The target is a CoA-binding protein from a Bacteroidales bacterium.

Target sequence: MTKKESVEQFLNSKCIAIIGVSSNPKTYSRMVYDAFCERGYNVLAVNPKLTEINGAKCYPTINSLPEAVDAVIIIIKGEKAKDILNDAINKGFKNIWMHFGCNLKNPETITMGKDINLISGECAFMWLQPVEGFHKFHRFVKGLFSQEHR

Starting minibinder: SEFEELLSAVLEELKEFAANFDNLTEADEFVVMYQIAKMITGDEELAKEVFRALVEIFDKESDDDDDEYQ

Predicted complex (target, then binder):
């Protein structure tokens, strides 16, 4: 499966949990969460220090997530990311995204031989589309520039 | 340097793009920023390097980690 196919399969999930979302709207982790929300994804936040984010329920652990959740994004740095990856595997997640910045070396060795769609080293902002109106407008403007250049 | 010039070019184009749209959120700016990096560089790997550098600068400025999953 190509990287594009793996990401498309992940993003086609019905409900996505995002592990490590900050309450601060100006942080990288919170902006990832907000980007998914803005595009109409069904996303749930997990952070053991929070009960809500922006009026929505925040879950304390992976184990507290509803059964409807079928994909997980891990935005946790360092060795803690390894523990969370193992928890996700043990919970039975088949779609796991070790987000850009986790710095976990060789996560594929942990998932090798398992029926798991693992994405690692990718940033959600590289794969999400701009809000459709903005995307079409920007393409139109660049199209006009390209015609003039030619 | 040429890399620093690419960073500046992406940010300048993003600023111009954002000026033409009312409700562009900070999160959507990152999505658009990557698209602009691809258009300016014409090279997906260089665009990723430029985008990662810009994200890292932003993440460094957002230094409150107390809400991270522990």
């Amino acid at each position: 499966m190509t990287k594009k196919e793996s990401v498309e399969q992940f993003l086609n999930s019905k409900c996505i949990a995002i592990i490590g979302v900050s309450s601060n709207p100006k942080t990288y982790s919170r902006m990832v969460y907000d980007a998914f929300c803005e595009r109409g994804y069904n996303v749930l936040a997990v952070n053991p220090k929070l009960t809500e984010i922006n009026g929505a329920k925040c879950y304390p652990t992976i184990n507290s997530l509803p059964e409807a959740v079928d994909a997980v994004i891990i935005i946790i740095k360092g060795e803690k990311a390894k523990d969370i990856l193992n928890d996700a595997i043990n919970k039975g997640f088949k779609n796991i995204w070790m987000h850009f910045g986790c710095n976990l070396k060789n996560p594929e060795t942990i998932t090798m031989g398992k029926d798991i769609n693992l994405i690692s080293g990718e940033c959600a902002f590289m794969w999400l589309q701009p809000v459709e109106g903005f995307h079409k407008f920007h393409r139109f403007v660049k199209g006009l520039f390209s015609q003039e250049h030619r | 340097s040429e890399f620093e010039e690419l960073l500046s070019a992406v940010l300048e184009e993003l600023k111009e793009f954002a000026a033409n749209f009312d409700n562009l959120t900070e999160a959507d700016e990152f999505v658009v920023m990557y698209q602009i990096a691809k258009m300016i560089t014409g090279d997906e790997e260089l665009a990723k390097e430029v985008f990662r550098a810009l994200v890292e600068i932003f993440d460094k400025e957002s230094d409150d980690d107390d809400d991270e999953y522990q």

All structures and binding outcomes here are computed predictions, and none is measured.

## Variant 1: Glu26→Arg

Binder Glu26 rests against target Met31. Predicted binding with Glu26→Arg holds, so the starting design remains the reference, the best design so far and the base for the next edit. Arginine also reaches Met31, suggesting that this contact tolerates either charge.

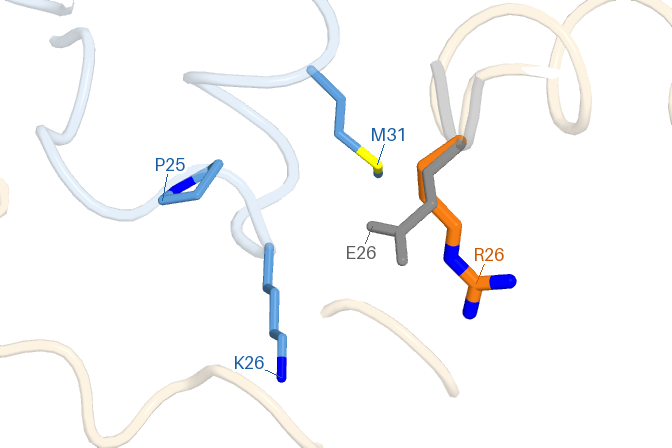
Glu26→Arg beside target Pro25, Lys26 and Met31, with the old side chain gray, the new one orange and target residues blue. The close-ups each come from a single predicted structure, whose polar contacts are dashed; the text goes by what most predictions agree on, which may be fewer bonds.

## Variant 2: Phe30→Met

Phe30, in the binder's second helix, contacts target Met31 and Phe125. Relative to the reference, predicted binding improves, and Phe30→Met is carried forward. Methionine keeps both partners and adds target Tyr28, while contacts form elsewhere with target Val131 and Phe134. A flexible hydrophobic side chain may let the helix settle better.

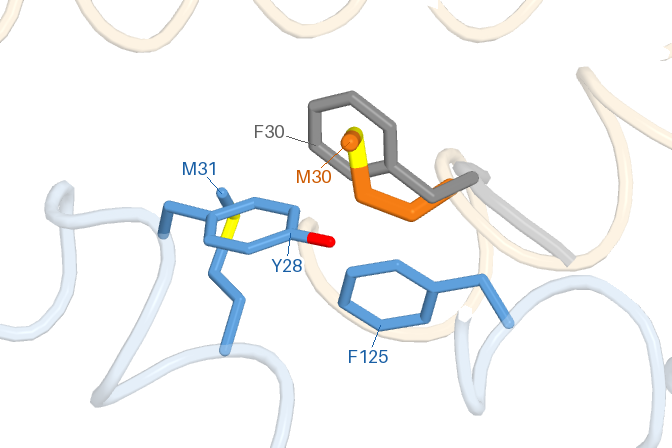
Phe30→Met among target Tyr28, Met31 and Phe125.

## Variant 3: Tyr34→His, Phe51→Ser, Asp63→Asn

Binder Tyr34 touches target Met126, binder Phe51 covers target Cys123, Phe125 and Met126, and binder Asp63 has no steady partner. This variant is predicted to bind far less tightly than the reference. It cannot be placed reliably on the target. Lost hydrophobic cover is a likely cause, though no edit is isolated.

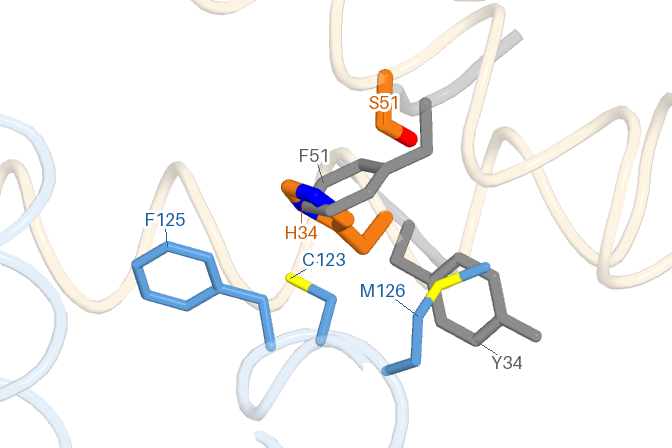
Phe51→Ser and Tyr34→His with target Cys123, Phe125 and Met126.

## Variant 4: Ala27→Ser

Binder Ala27 nestles against Met31, Asp34 and Ala35 on a target helix. With serine here, modelled binding suffers. The same contacts remain, and a hydrogen bond to target Glu38 appears. Burying a hydroxyl may cost more than that bond returns.

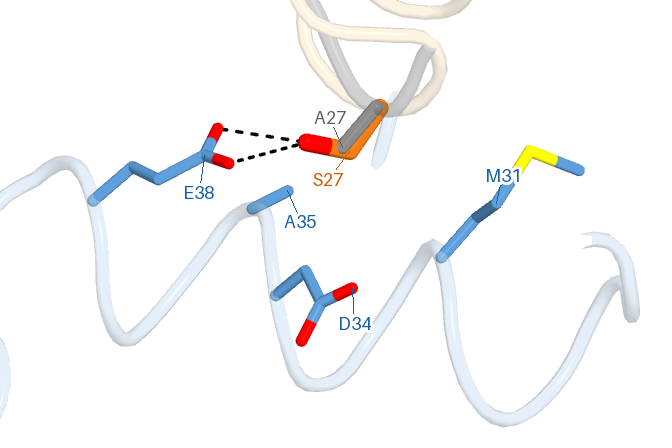
Ala27→Ser with target Met31, Asp34, Ala35 and Glu38.

## Variant 5: Arg52→Leu

Arg52, in the binder's third helix, lies against target Phe100. Predicted binding with Arg52→Leu improves, making this the reference. Leucine meets the same ring, probably supplying nonpolar contact without the cost of partly burying a charge.

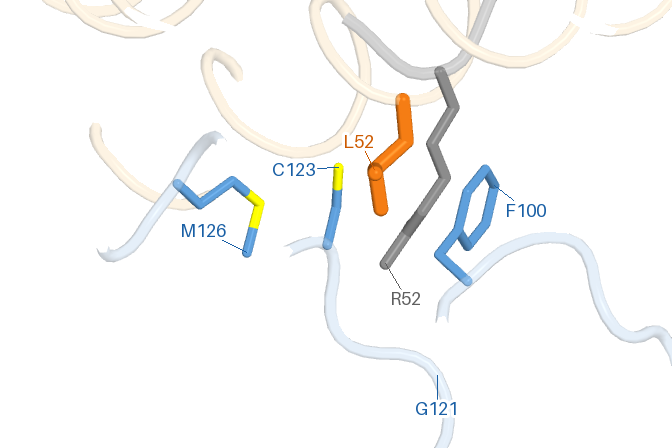
Arg52→Leu near target Phe100, Cys123 and Met126.

## Variant 6: Glu26→Arg

In the current reference, binder Glu26 forms a salt bridge with target Lys26. With arginine, computed binding stays about the same, and the edit is dropped. The side chain trades that bridge for contact with target Met31; shifts elsewhere may offset the loss.

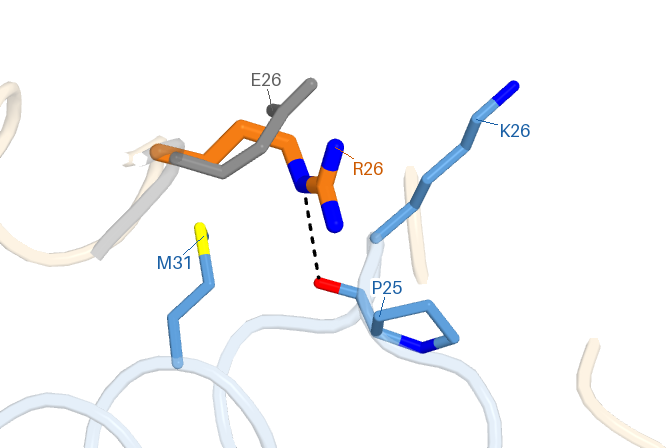
Glu26→Arg with target Pro25, Lys26 and Met31.

## Variant 7: Phe21→Asn, Met39→Ala, Asp65→Leu

Binder Phe21 touches target Val131 and Gly133, binder Met39 touches target His138, and binder Asp65 hydrogen-bonds to target Asn24. The variant is predicted to bind about as tightly as the reference, which stays. Asn21 and Ala39 only graze the target, while Leu65 meets target Lys26. Either the old contacts contribute little or new ones compensate.

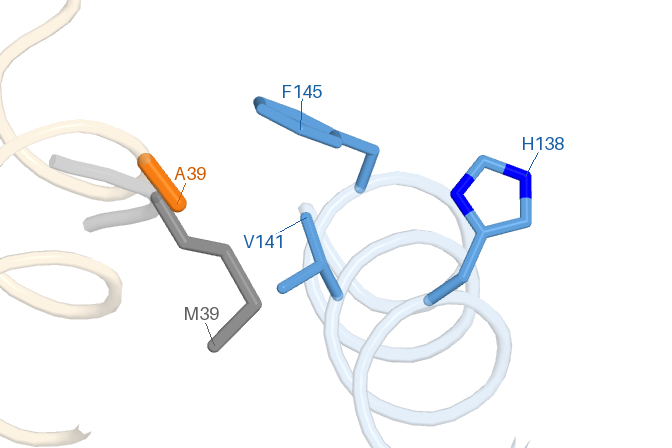
Met39→Ala with target His138, Val141 and Phe145.

## Variant 8: Leu52→Thr, Asp59→Asn, Gln70→Glu

Binder Leu52 contacts target Phe100, binder Asp59 touches target Tyr28 and pairs with target Lys77, and binder Gln70 brushes target Lys49 and Lys80. Under these edits, predicted binding suffers. Glu70 forms salt bridges with Lys49 and Lys80, but the Lys77 bridge disappears. Phe100 still meets Thr52 yet loses binder Val55 and Glu56. The losses along the helix plausibly outweigh the gains at the tail.

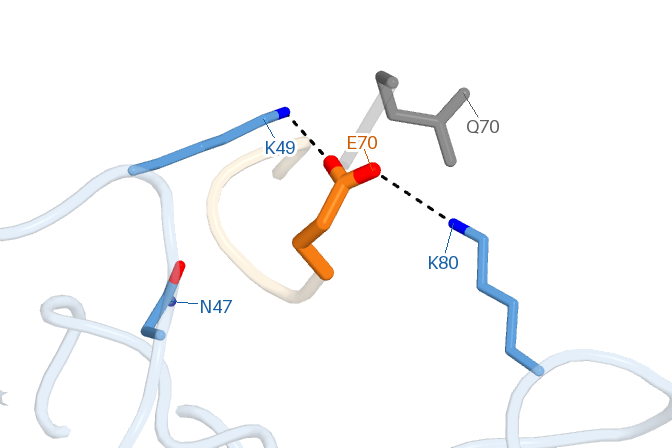
Gln70→Glu near target Asn47, Lys49 and Lys80, with the old binder overlaid on the new pose.

## Variant 9: Asp28→Gln

Binder Asp28 forms a salt bridge with target Arg39, touches target Val131 and sits near the like-charged target Glu38. Predicted binding with Asp28→Gln worsens sharply. Glutamine contacts only Glu38. Losing the polar link to Arg39 probably matters more than relieving the repulsion.

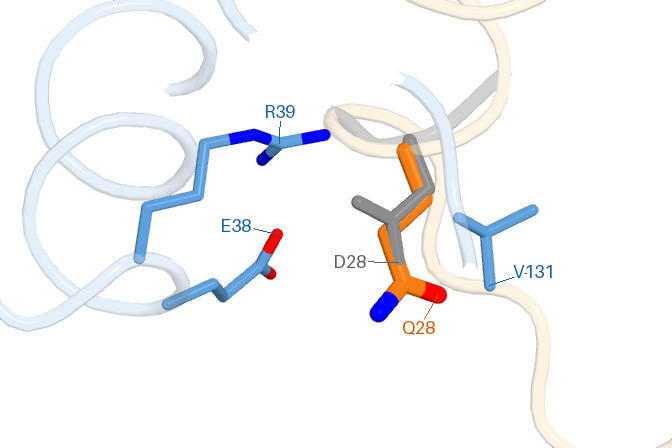
Asp28→Gln with target Glu38, Arg39 and Val131.

## Variant 10: Phe58→Tyr

Binder Phe58, in the third helix, has no consistent target contact in the reference. Computed binding with tyrosine is essentially unchanged, and the edit is not kept. Tyrosine finds no steady partner either, which may explain the indifference.

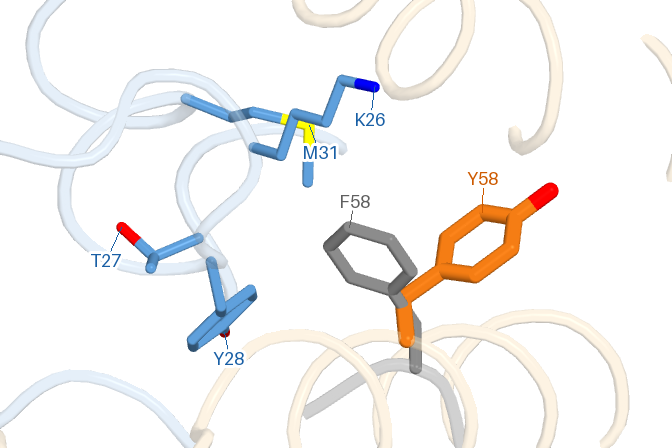
Phe58→Tyr with target Lys26, Thr27, Tyr28 and Met31.

## Variant 11: Tyr34→Phe

Binder Tyr34 leans on target Met126. The complex with the Tyr34→Phe variant is predicted to be about as tight as with the reference, which stays. Phenylalanine preserves the contact, so the hydroxyl appears dispensable.

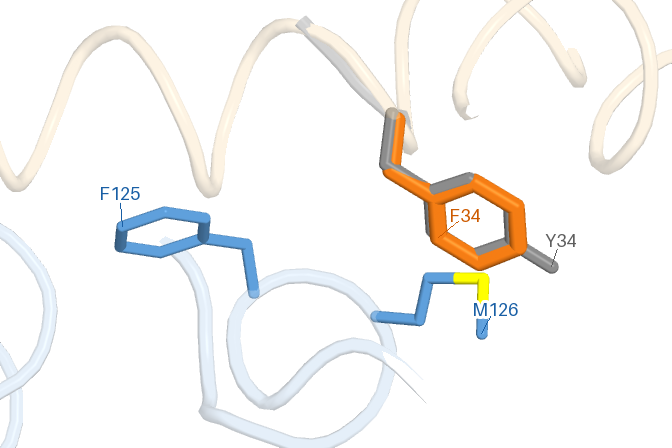
Tyr34→Phe beside target Phe125 and Met126.

## Variant 12: Tyr34→Glu

The same binder ring on target Met126 now gives way to a carboxylate. With Tyr34→Glu, predicted binding suffers greatly. No dependable bound arrangement emerges. Since phenylalanine is tolerated, this patch likely needs a nonpolar surface and accommodates a charge poorly.

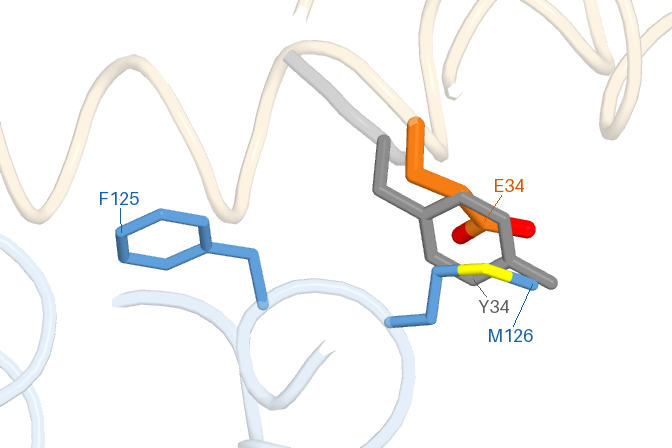
Tyr34→Glu beside target Phe125 and Met126.

## Variant 13: Gln35→Tyr, Phe58→Asn, Gln70→Glu

Binder Gln35 contacts target Pro130 and Phe134, binder Phe58 lacks a steady partner, and binder Gln70 skims target Lys49 and Lys80. Modelled binding with these edits worsens markedly. Tyr35 keeps Pro130, hydrogen-bonds to target Gln129 and trades Phe134 for target Phe137. Asn58 makes only glancing contact, and Glu70 engages both lysines. The bulky tyrosine may displace neighbouring contacts, but its effect cannot be separated from the others.

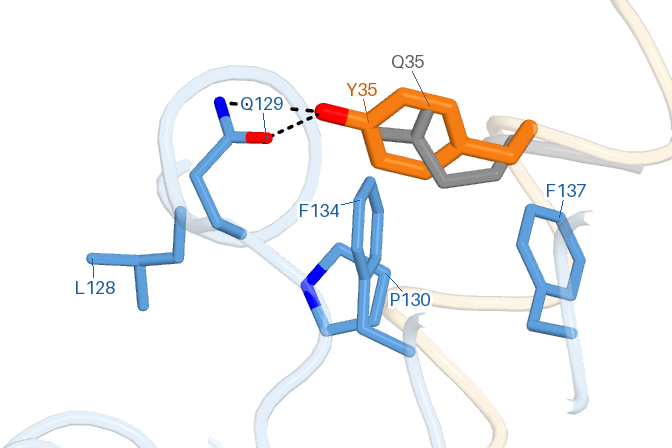
Gln35→Tyr among target Gln129, Pro130, Phe134 and Phe137.

## Variant 14: Asp28→Ser, Val31→Ile, Asp65→Leu

Binder Asp28 pairs with target Arg39 close to target Glu38. Binder Val31 contacts target Phe125, Leu128 and Pro130, and binder Asp65 hydrogen-bonds to target Asn24. Relative to the reference, predicted binding improves, and all three edits are carried forward.

Ser28 hydrogen-bonds to both Glu38 and Arg39, Ile31 adds Arg39 to valine's partners, and Leu65 has no steady contact. Serine plausibly preserves the polar link without charge repulsion while isoleucine fills more space, though neither is tested alone.

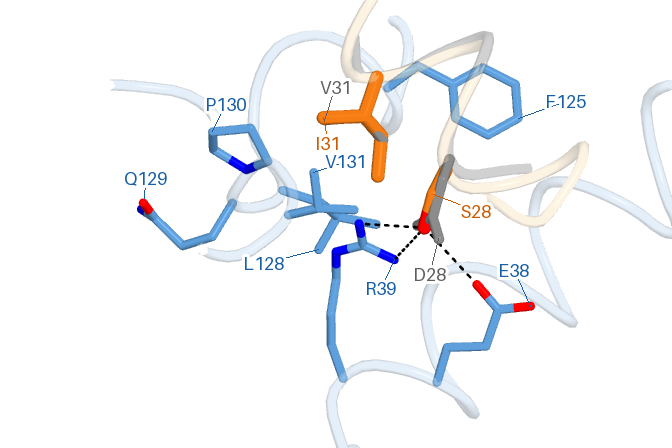
Val31→Ile and Asp28→Ser with target Glu38, Arg39, Phe125, Leu128 and Pro130.

## Variant 15: Thr25→Ser, Ala27→Ser, Ser62→Asn

Binder Thr25 rests on and hydrogen-bonds to target Glu38, and binder Ala27 contacts target Met31, Asp34 and Ala35. Binder Ser62 touches target Thr27 and bonds to the backbone of target Tyr28. The variant is expected to bind less tightly than the reference. Both new serines hydrogen-bond to Glu38, but threonine's packing is gone, and Asn62 merely brushes target Lys26. Ala27→Ser, unfavorable alone earlier, probably contributes.

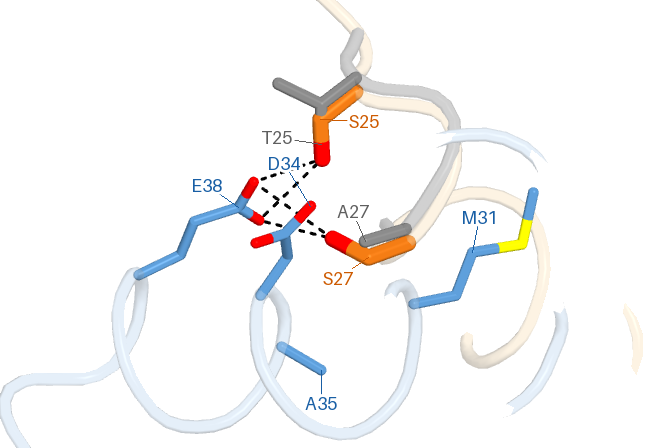
Ala27→Ser and Thr25→Ser with target Met31, Asp34, Ala35 and Glu38.

## Variant 16: Asp64→Gly

Asp64, in the binder's tail, has no lasting target contact. With Asp64→Gly, predicted binding is largely unaffected, and the reference stays. Glycine makes no steady contact either, consistent with a position outside the interface.

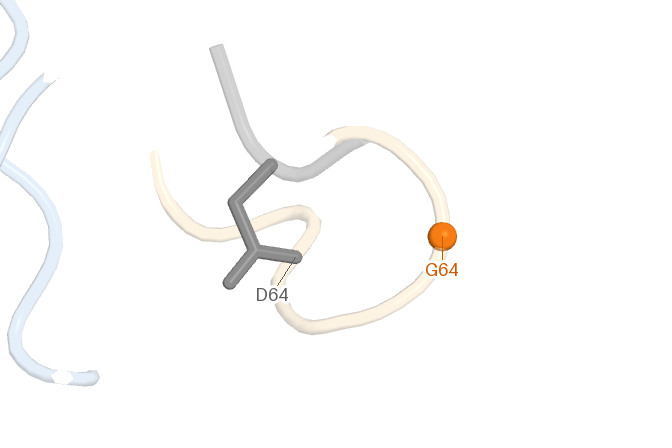
Asp64→Gly, with the old binder overlaid on the new pose and no target residue near enough to draw.

## Variant 17: Val32→Ile, Gln35→Gly, Ser62→Asn

Binder Val32 and Gln35 both contact target Phe134, with Gln35 also on target Pro130, while binder Ser62 holds target Thr27 and Tyr28. Computed binding with these edits worsens greatly. Ile32 meets target Phe137 instead, Gly35 and Asn62 scarcely reach the target, and binder Phe17, Phe21 and Leu24 all leave target Val131. Glycine may both remove packing and loosen the helix, although any of the edits could contribute.

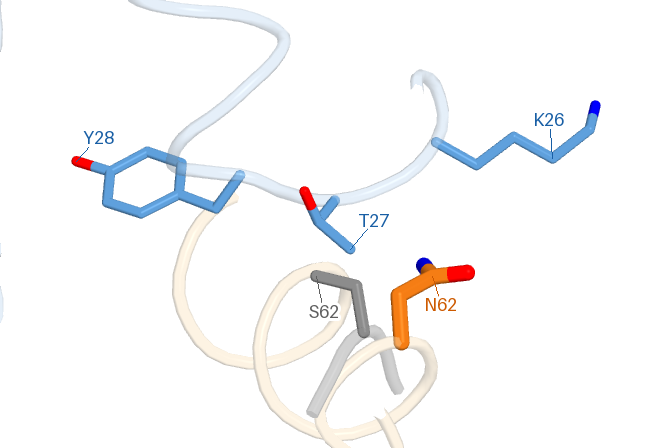
Ser62→Asn with target Lys26, Thr27 and Tyr28.

## Variant 18: Glu13→Asp, Glu56→Lys, Glu68→Phe

These binder glutamates make only faint contacts: Glu13 with target Val141 and Phe145, Glu56 with target Phe100, and Glu68 with target Lys49. Relative to the reference, predicted binding deteriorates. Asp13 and Lys56 have no steady partners, while Phe68 lies against target Gly20, Asn47 and Ile76. Binder Tyr69 loses target Ile19 and Val46, and binder Ser62 loses its bond to the target backbone. The new ring may pull the tail out of place, but it is not tested alone.

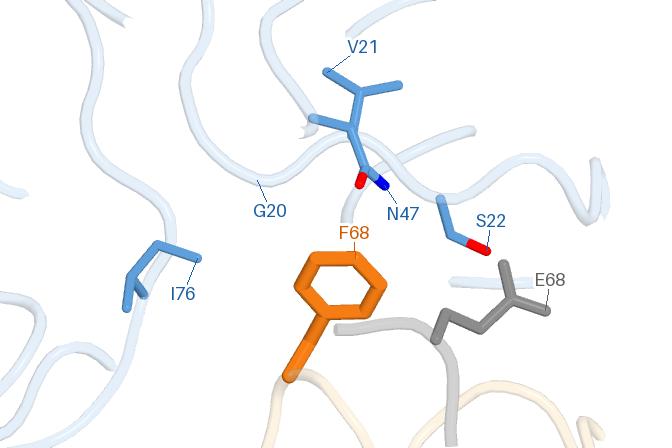
Glu68→Phe near target Gly20, Asn47 and Ile76, with the old binder overlaid on the new pose.

## Final design

The best design is variant 14, carrying Asp28→Ser, Phe30→Met, Val31→Ile, Arg52→Leu and Asp65→Leu. It is predicted to bind far better than the start, with a confidently modelled interface.

Final sequence: SEFEELLSAVLEELKEFAANFDNLTEASEMIVMYQIAKMITGDEELAKEVFLALVEIFDKESDDLDDEYQ

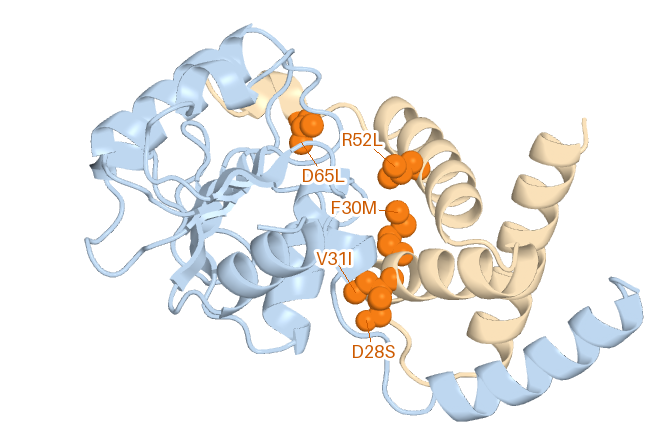
The final complex, with the target pale blue, the binder pale orange and side chains that differ from the start as orange spheres.

## What the target wants

The predictions favor hydrophobic side chains from the binder's second and third helices over target Met31, Phe100, Phe125 and Met126. Single edits support methionine at binder position 30, leucine at 52, alanine at 27 and tyrosine or phenylalanine at 34. Binder position 28 appears to need a short polar residue that engages target Arg39. Support for binder Ser28, Ile31, Gln35, Phe51 and Ser62 comes only from combined edits.

The predictions disfavor serine at binder position 27, glutamine at 28 and glutamate at 34, along with combinations that replace Gln35 or Phe51 or break the salt bridge from binder Asp59 to target Lys77. Binder positions 26, 58 and 64 tolerate the single edits tried, and no variant that gives an edited tail residue new contacts improves predicted binding.